This site asks an antibody to solve two chemical problems at once: cover exposed aromatic side chains, and find partners for the charged groups and backbone amides in the surrounding loops. The target is an NlpC/P60 family protein from Kocuria, possibly a single domain of it, and the binder is an antibody Fv. All structures and changes in binding described here come from computation, with nothing measured at the bench.

Target sequence: MAGSAQSYKGSPYVWGGTTPGGWDCSGFTQYVYAQNGIDLPRTAAAQGAAGTPTSNPQPGDLVIQNGGGHVGIYLGNGQMISALNPGQGTQVHPVSAMSVDYYATFA

Starting Fv: VH: EVQLVQSGGGLVQPGRSLRLSCTASGFTFRDGDMSWVRQAPGKGLEWVGFIETSIYGATTEYAASVKGRFTISRDDSKSIAYLQMNSLKTEDTAVYYCTRFENSVTYWGQGTLVTVSS VL: DVVMTQSPLSLPVTPGEPASISCRSSQSLLHVSGINVLDWYLQKPGQSPQLLIYLASNRFSGVPDRFSGSGSGTDFTLKISRVEAEDVGVYYCMQNLDPVIYTFGPGTKVDIK

Computed backbone of the complex, before any changes:
Amino acid sequence: MAGSAQSYKGSPYVWGGTTPGGWDCSGFTQYVYAQNGIDLPRTAAAQGAAGTPTSNPQPGDLVIQNGGGHVGIYLGNGQMISALNPGQGTQVHPVSAMSVDYYATFA
Amino acid sequence: EVQLVQSGGGLVQPGRSLRLSCTASGFTFRDGDMSWVRQAPGKGLEWVGFIETSIYGATTEYAASVKGRFTISRDDSKSIAYLQMNSLKTEDTAVYYCTRFENSVTYWGQGTLVTVSS
Amino acid sequence: DVVMTQSPLSLPVTPGEPASISCRSSQSLLHVSGINVLDWYLQKPGQSPQLLIYLASNRFSGVPDRFSGSGSGTDFTLKISRVEAEDVGVYYCMQNLDPVIYTFGPGTKVDIK
Repeated sequence: MAGSAQSYKGSPYVWGGTTPGGWDCSGFTQYVYAQNGIDLPRTAAAQGAAGTPTSNPQPGDLVIQNGGGHVGIYLGNGQMISALNPGQGTQVHPVSAMSVDYYATFA
Repeated sequence: EVQLVQSGGGLVQPGRSLRLSCTASGFTFRDGDMSWVRQAPGKGLEWVGFIETSIYGATTEYAASVKGRFTISRDDSKSIAYLQMNSLKTEDTAVYYCTRFENSVTYWGQGTLVTVSS
Repeated sequence: DVVMTQSPLSLPVTPGEPASISCRSSQSLLHVSGINVLDWYLQKPGQSPQLLIYLASNRFSGVPDRFSGSGSGTDFTLKISRVEAEDVGVYYCMQNLDPVIYTFGPGTKVDIK
């Protein structure tokens, strides 16, 4: 999960997209999780709701942010990868870059 | 060139069923979602429902006005999206468009008229 | 549910004159990524709808530069700097913050008077 997610650093952000040629935040997590046999719902909020909340996240768990409006993949050590916005694309960044609502695990 | 070519419309009595087809070409069909939008005569555009790419389980969602009566399906090997309309009502009379979302609702079929009348 | 409204619903125009169409949503369309998820479509008489403007202000490929979109949050505007005869039809705004669920405005009929 976490290792394969990092291979997509630099992929462009496209609203409503779900493939490496262009995706939004929840389309990115959908793609990575589908590669690992897990079908996530389409929206960031629904993805968080489908998982189990955890206060002790592991690499590969989802990070739900900004009132359920953003989602990415935890990498450990306070870092995550997410599809941010059209200007930045898919980047590795600290979880502290945005307000964390909670972490969700599918383990 | 991207094309969405529709078929299967017509005149049907209330309570009956009809299936619409939408054949896609010019893009990789299985990689994206397909949707249906309808327009009653002289009225505006109304979203009917969608089917997600098979990559994410081909899940569906429907407008409340058609939920339980309409079913969207896809055949990726033939690049066809279907709209199965059961228990048709006179209120379902409309031109039906299949659509493909890419960044926006970029591609529209030519439209298929369905008339539900006794 | 998101409610979309448009003003005016009917807009008679003289060729060469500007036109302006307003769209309002019951909820903010400003996504946390900083984009406004609001599109504009034109349906010419007897045709399928066609995309004009996506994400509030981006002209779709091949759309003349006399069309422009603006706005943020709940209030959006489509402007035509000089209306041409081919611009006749019904203009719809549409939101898709849930990217697979579309909500269209009621439409604005632009017609030559």

Numbering is sequential along each chain, with no antibody scheme applied. Binder residues are marked heavy or light. Each round modifies the reference, the best design so far, and substitutions carry forward only where stated.

## Round 1: heavy E52D

Heavy E52 in CDR-H2 hydrogen bonds to target Q30, and aspartate shortens it by one methylene. Predicted affinity decreases. The bond survives, so the contacts offer no clear explanation.

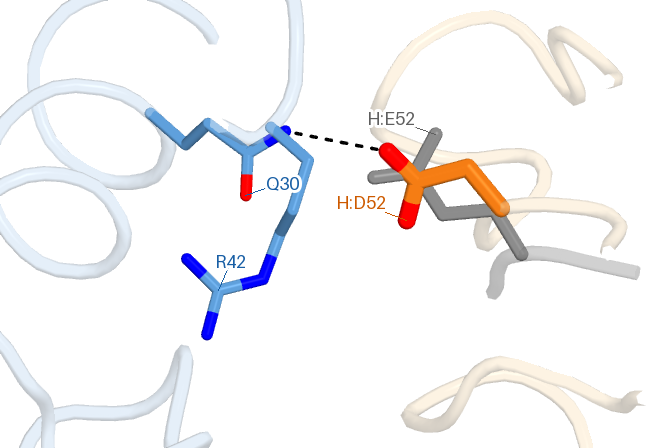
Heavy E52D near target Q30 and R42, with the old side chain gray, the new one orange and target residues blue. Throughout, dashed lines are the polar contacts of just the one model drawn; a bond that most other predictions lack is treated as absent in the text.

## Round 2: light P99L

Leucine replaces light P99, a CDR-L3 residue resting against target W15 and R42. The variant is expected to be a weaker binder. Leucine keeps both contacts and light I35 gains one with target Y13, but the backbone of light N96 loses its hydrogen bond to target W15. In this pose, proline may help hold the loop in position for that bond.

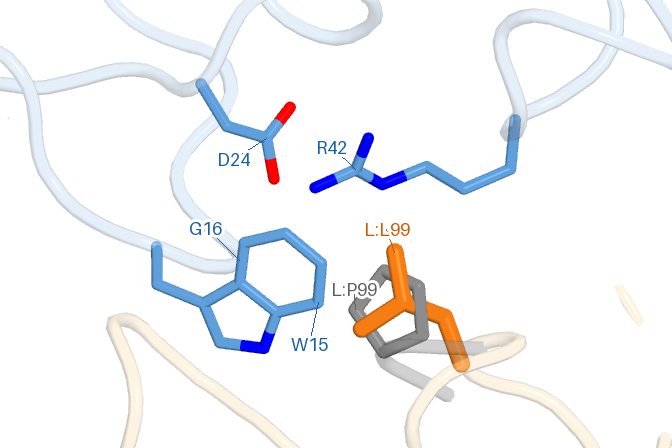
Light P99L with target W15, G16, D24 and R42.

## Round 3: heavy I55V, Y56M, G57L and F101I

In CDR-H2, heavy I55 and G57 only graze the target, while heavy Y56 contacts target T18, Q30, Y31 and A34 and hydrogen bonds to the T18 backbone. Heavy F101 in CDR-H3 lies on target G16. With all four replaced, predicted affinity is far lower, and no reliable pose emerges. Losing two aromatic rings is a plausible cause, though no substitution is isolated.

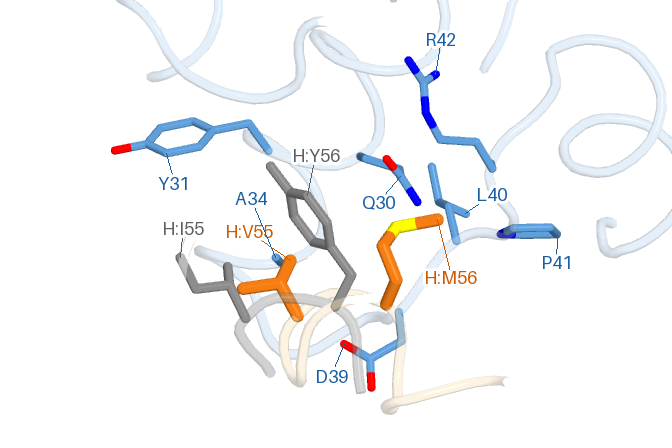
Heavy Y56M and I55V overlaid on the reference pose, near target Q30, Y31, A34 and D39.

## Round 4: light V32I, N96S, P99K and V100P

Light V32 in CDR-L1 touches target N66 and G69. In CDR-L3, light N96 bonds to target W15 through its backbone, light P99 meets target W15 and R42, and light V100 has no steady partner. The set is computed to be strongly unfavorable, leaving the binding mode uncertain. A lysine near target R42 and a relocated proline could both contribute.

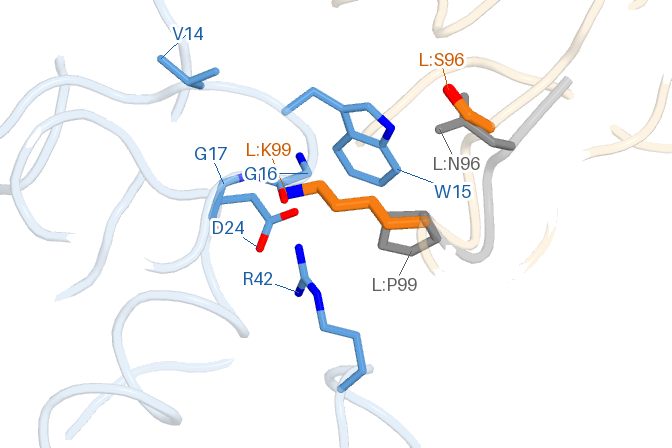
Light P99K and N96S overlaid on the reference pose, near target W15, G16, D24 and R42.

## Round 5: heavy D31N

Heavy D31 in CDR-H1 brushes target T18 and T19, and asparagine removes its charge. This is expected to reduce affinity. The variant cannot be placed with confidence, which such marginal contacts do not explain.

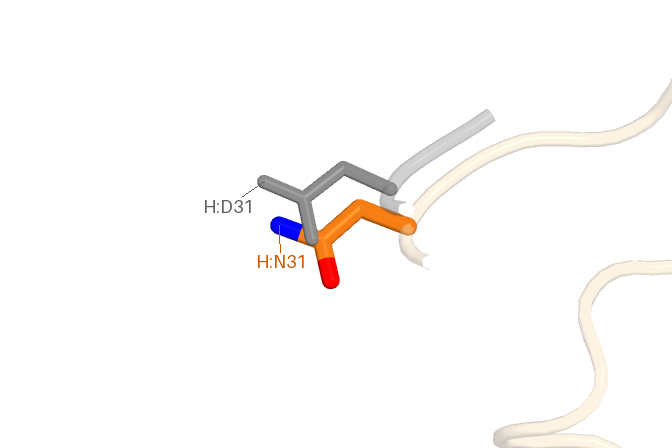
Heavy D31N, with no target residue close enough to draw.

## Round 6: heavy Y56Q with light H31N, N96V and P99L

Heavy Y56 lies against target T18, Q30, Y31 and A34, and all three light residues contact target W15. Predicted affinity decreases sharply. No dependable pose remains, perhaps because two contact patches are disturbed together.

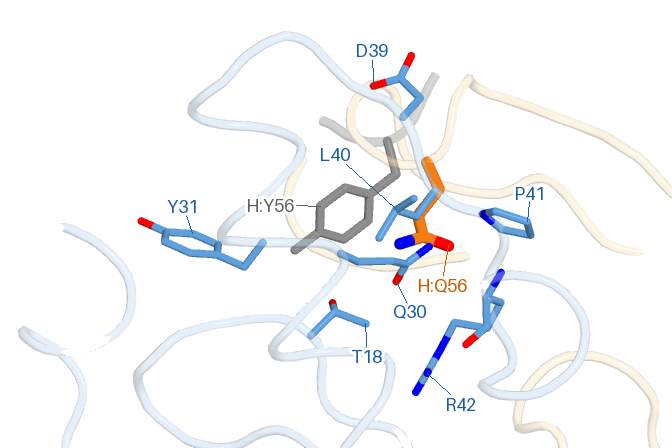
Heavy Y56Q overlaid on the reference pose, near target T18, Q30, Y31 and D39.

## Round 7: light I35Y

Light I35 in CDR-L1 sits against target W15 and P86. With tyrosine there, the Fv is expected to be a much weaker binder. Its placement is unresolved, but the likely problem is fitting a long, rigid ring into space suited to a compact aliphatic group.

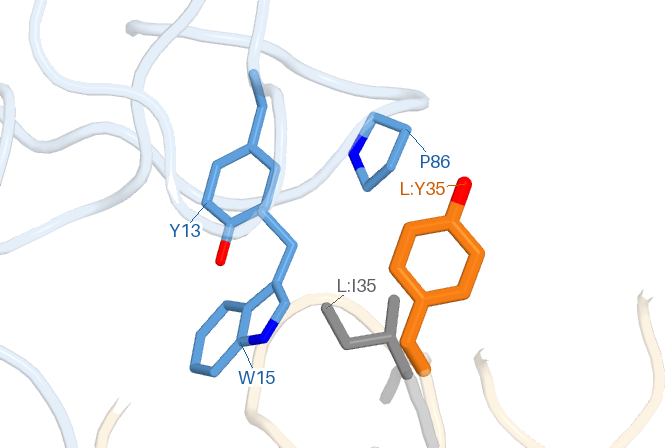
Light I35Y with target Y13, W15 and P86.

## Round 8: heavy D31N, E52D, I55G and F101Y

Heavy D31 and I55 make only glancing contacts, heavy E52 bonds to target Q30, and heavy F101 covers target G16. Predicted affinity increases, and all four substitutions enter the reference.

The pose shifts. Heavy D52 now meets target P41 and hydrogen bonds to the target R42 backbone, while heavy Y101 covers target W15 as well as G16. Heavy N31 and G55 remain peripheral. Elsewhere, heavy R30 gains a salt bridge with target D39, heavy D33 reaches target R42, and heavy T53 bonds to the target L40 backbone. Heavy Y56 leaves target T18 and Q30.

Heavy D31N and E52D are each computed to be unfavorable alone, so the gain apparently depends on the other two substitutions or on the combination. Glycine may let CDR-H2 settle along target residues 39 to 42, but individual credit cannot be assigned.

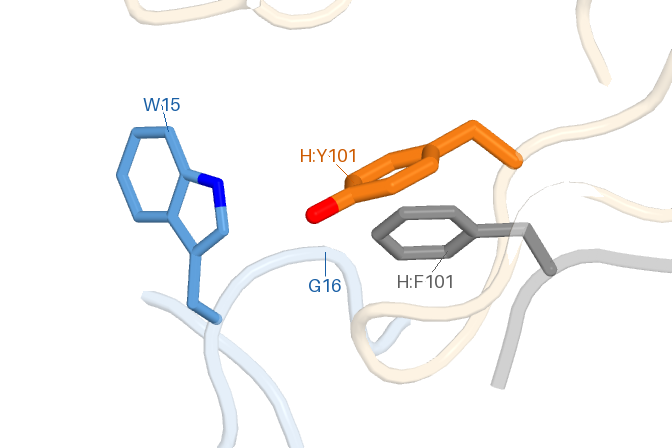
Heavy F101Y with target W15 and G16.

## Round 9: heavy R100Q

Glutamine replaces heavy R100 in CDR-H3, which just reaches target T18. Predicted affinity is lower. Glutamine finds no steady partner, and heavy E102 loses contact with target G17, suggesting that the arginine helps organize the loop.

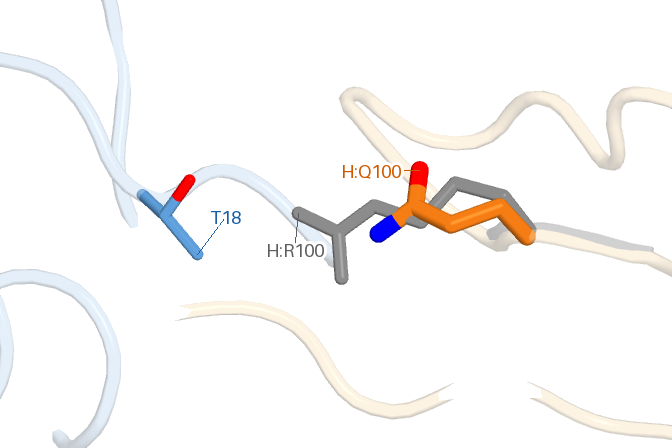
Heavy R100Q beside target T18.

## Round 10: light H31W

Light H31 in CDR-L1 leans on target W15, and tryptophan enlarges its ring system. The substitution is computed to be highly unfavorable. There is no trustworthy pose to inspect, though crowding beside target W15 is a reasonable guess.

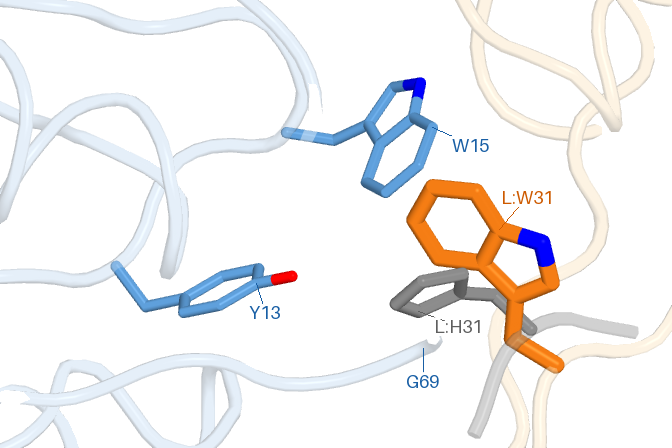
Light H31W overlaid on the reference pose, with target Y13, W15 and G69.

## Round 11: heavy D52Y

Tyrosine replaces heavy D52, which touches target P41 and bonds to the target R42 backbone. This is expected to reduce affinity greatly. The ring merely skims target A46, heavy T53 loses its bond to target L40, and heavy Y56 loses target I38 and D39. The bulk probably pushes CDR-H2 away from this segment.

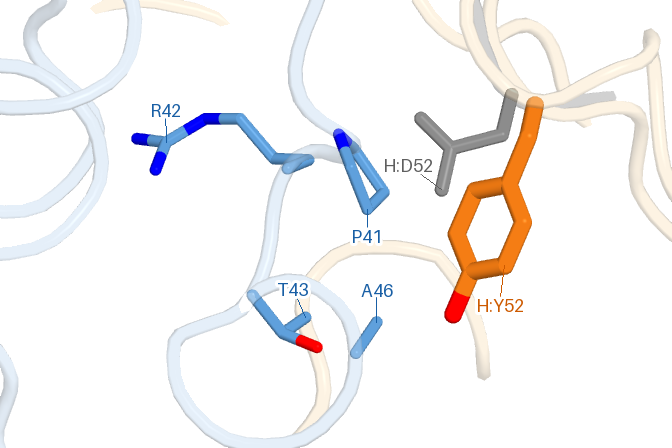
Heavy D52Y with target P41, R42, T43 and A46.

## Round 12: light P99L

The substitution from round 2 returns, with light P99 now touching target W15 and T43. The variant is expected to be a stronger binder and becomes the reference. Leucine contacts only target W15, so added partners do not explain the gain. The shifted pose may let it fit the indole better, which would explain why one substitution gives opposite results in two backgrounds.

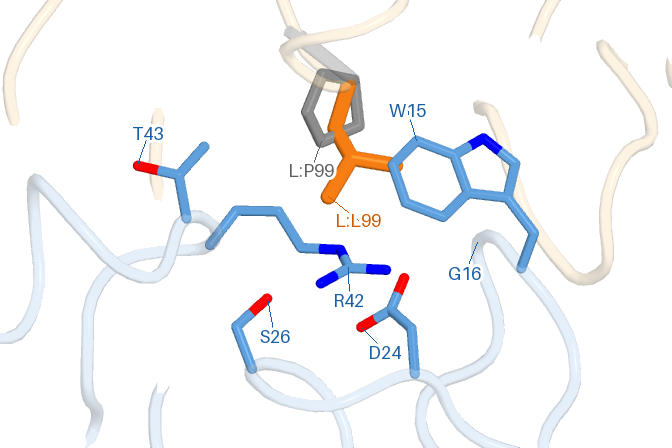
Light P99L with target W15, G16, D24, S26, R42 and T43.

## Round 13: light V37K

Light V37 in CDR-L1, another neighbor of target W15, becomes lysine. Predicted affinity decreases steeply, and the complex has no well-defined arrangement. Burying a long, charged side chain against the indole is probably costly.

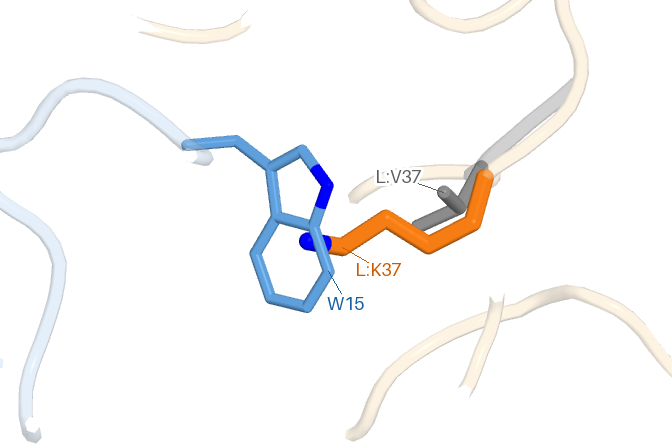
Light V37K overlaid on the reference pose, beside target W15.

## Round 14: light L55F

Light L55 reaches target W15 from CDR-L2. Changing it to phenylalanine is computed to be unfavorable. The contact persists, but heavy Y101 and S104 lose their hydrogen bonds to target W15, and light S33 loses its bond to target Y13. The larger ring seems to nudge nearby polar groups out of alignment.

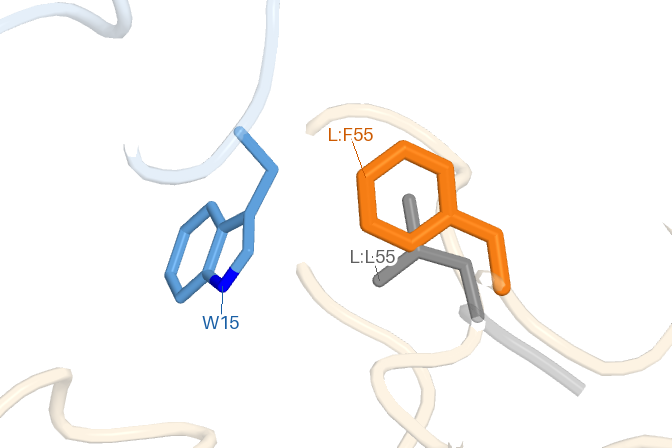
Light L55F beside target W15.

## Round 15: heavy R30K

Lysine replaces heavy R30 in CDR-H1, the salt-bridge partner of target D39. Predicted affinity is essentially unchanged, and the reference keeps arginine. Lysine forms the same bridge, so charge probably matters more than shape here.

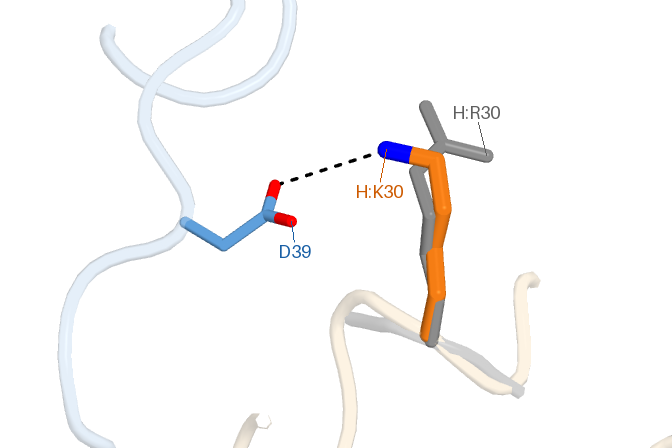
Heavy R30K beside target D39.

## Round 16: heavy Y101D

Heavy Y101 covers target W15 and G16 and hydrogen bonds to the former. With aspartate in its place, predicted affinity is much lower. The new residue has no steady contact and the pose moves. Heavy N31 picks up target T18 and T19 and heavy D52 bonds to target Q30, but the salt bridges from heavy R30 and D33 to target D39 and R42 disappear. The ring likely helps set the orientation of the whole Fv.

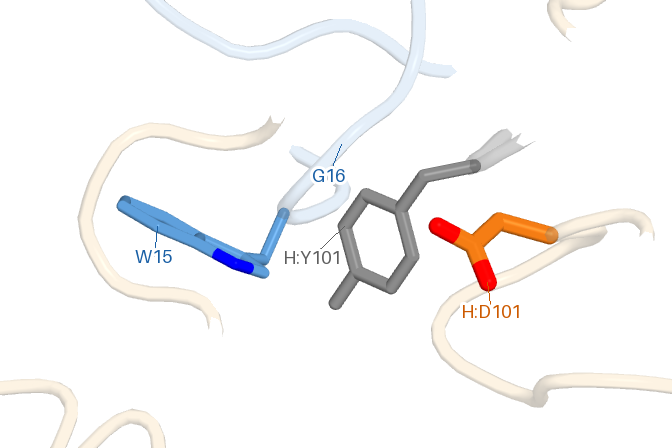
Heavy Y101D with target W15 and G16.

## Round 17: heavy Y56F

Heavy Y56 now sits among target I38, A50 and F106, and phenylalanine removes its hydroxyl. This is expected to enhance affinity, and it joins the reference. The ring keeps those contacts and adds target D39, L40 and P41. Without a hydroxyl to desolvate, it can presumably settle more closely into this largely nonpolar patch.

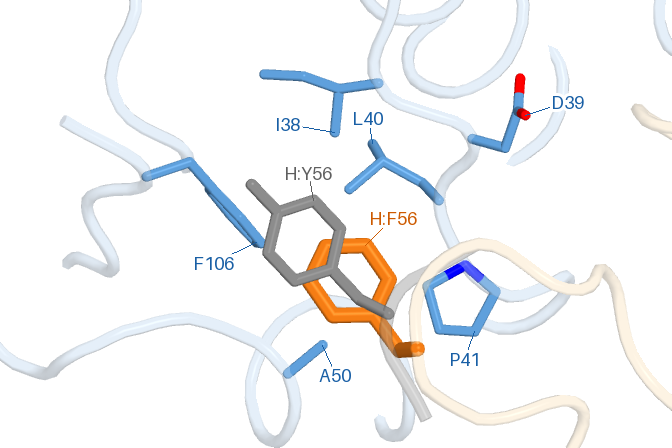
Heavy Y56F with target I38, D39, L40, P41, A50 and F106.

## Round 18: heavy N31L, D33Y and D52H with light L97N

Heavy N31 lightly touches target Q30, A34 and D39, and light L97 in CDR-L3 grazes target W15. Heavy D33 lies against target R42, while heavy D52 engages target P41 and the R42 backbone. The variant is expected to be a far weaker binder, with no convincing pose. Removing both carboxylates near target R42 is a likely cause, though the four effects cannot be separated.

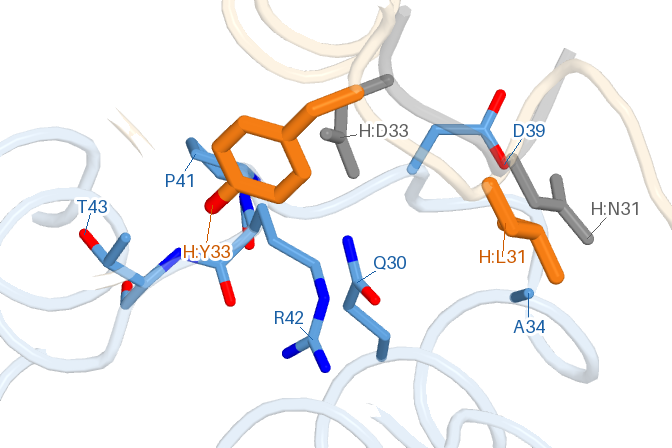
Heavy N31L and D33Y overlaid on the reference pose, near target Q30, D39, P41 and R42.

## The final design and what the target wants

The best design is the reference from round 17, carrying heavy D31N, E52D, I55G, Y56F and F101Y plus light P99L. Its predicted affinity is far higher than that of the start, and its interface is modelled with confidence.

Final Fv: VH: EVQLVQSGGGLVQPGRSLRLSCTASGFTFRNGDMSWVRQAPGKGLEWVGFIDTSGFGATTEYAASVKGRFTISRDDSKSIAYLQMNSLKTEDTAVYYCTRYENSVTYWGQGTLVTVSS VL: DVVMTQSPLSLPVTPGEPASISCRSSQSLLHVSGINVLDWYLQKPGQSPQLLIYLASNRFSGVPDRFSGSGSGTDFTLKISRVEAEDVGVYYCMQNLDLVIYTFGPGTKVDIK

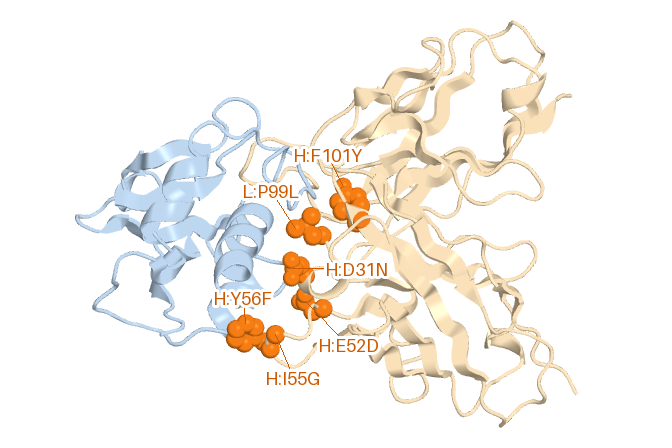
The final complex, with the target pale blue, the binder pale orange and side chains that differ from the start as orange spheres.

The predictions favor a close-fitting enclosure for target W15, built from light H31, aliphatic side chains at light 37, 55 and 99, and an aromatic ring at heavy 101. Heavy E102, N103 and S104 add hydrogen bonds to the target backbone between W15 and T18. Nearby, a compact light I35 meets target Y13 and P86, and light S33 bonds to target Y13.

Along target residues 38 to 42, they favor a positive charge at heavy 30 for target D39, small polar residues such as heavy D52 and T53 for the exposed backbone, and phenylalanine at heavy 56 for the nonpolar patch. Heavy D33 beside target R42 and heavy R100 also look worth keeping.

They disfavor larger aromatics at light 31, 35 and 55 or heavy 52, lysine at light 37, and aspartate at heavy 101. The preferences for heavy D52 and light L99 appear to depend on the pose, so a rejected substitution deserves another test once the binding mode shifts.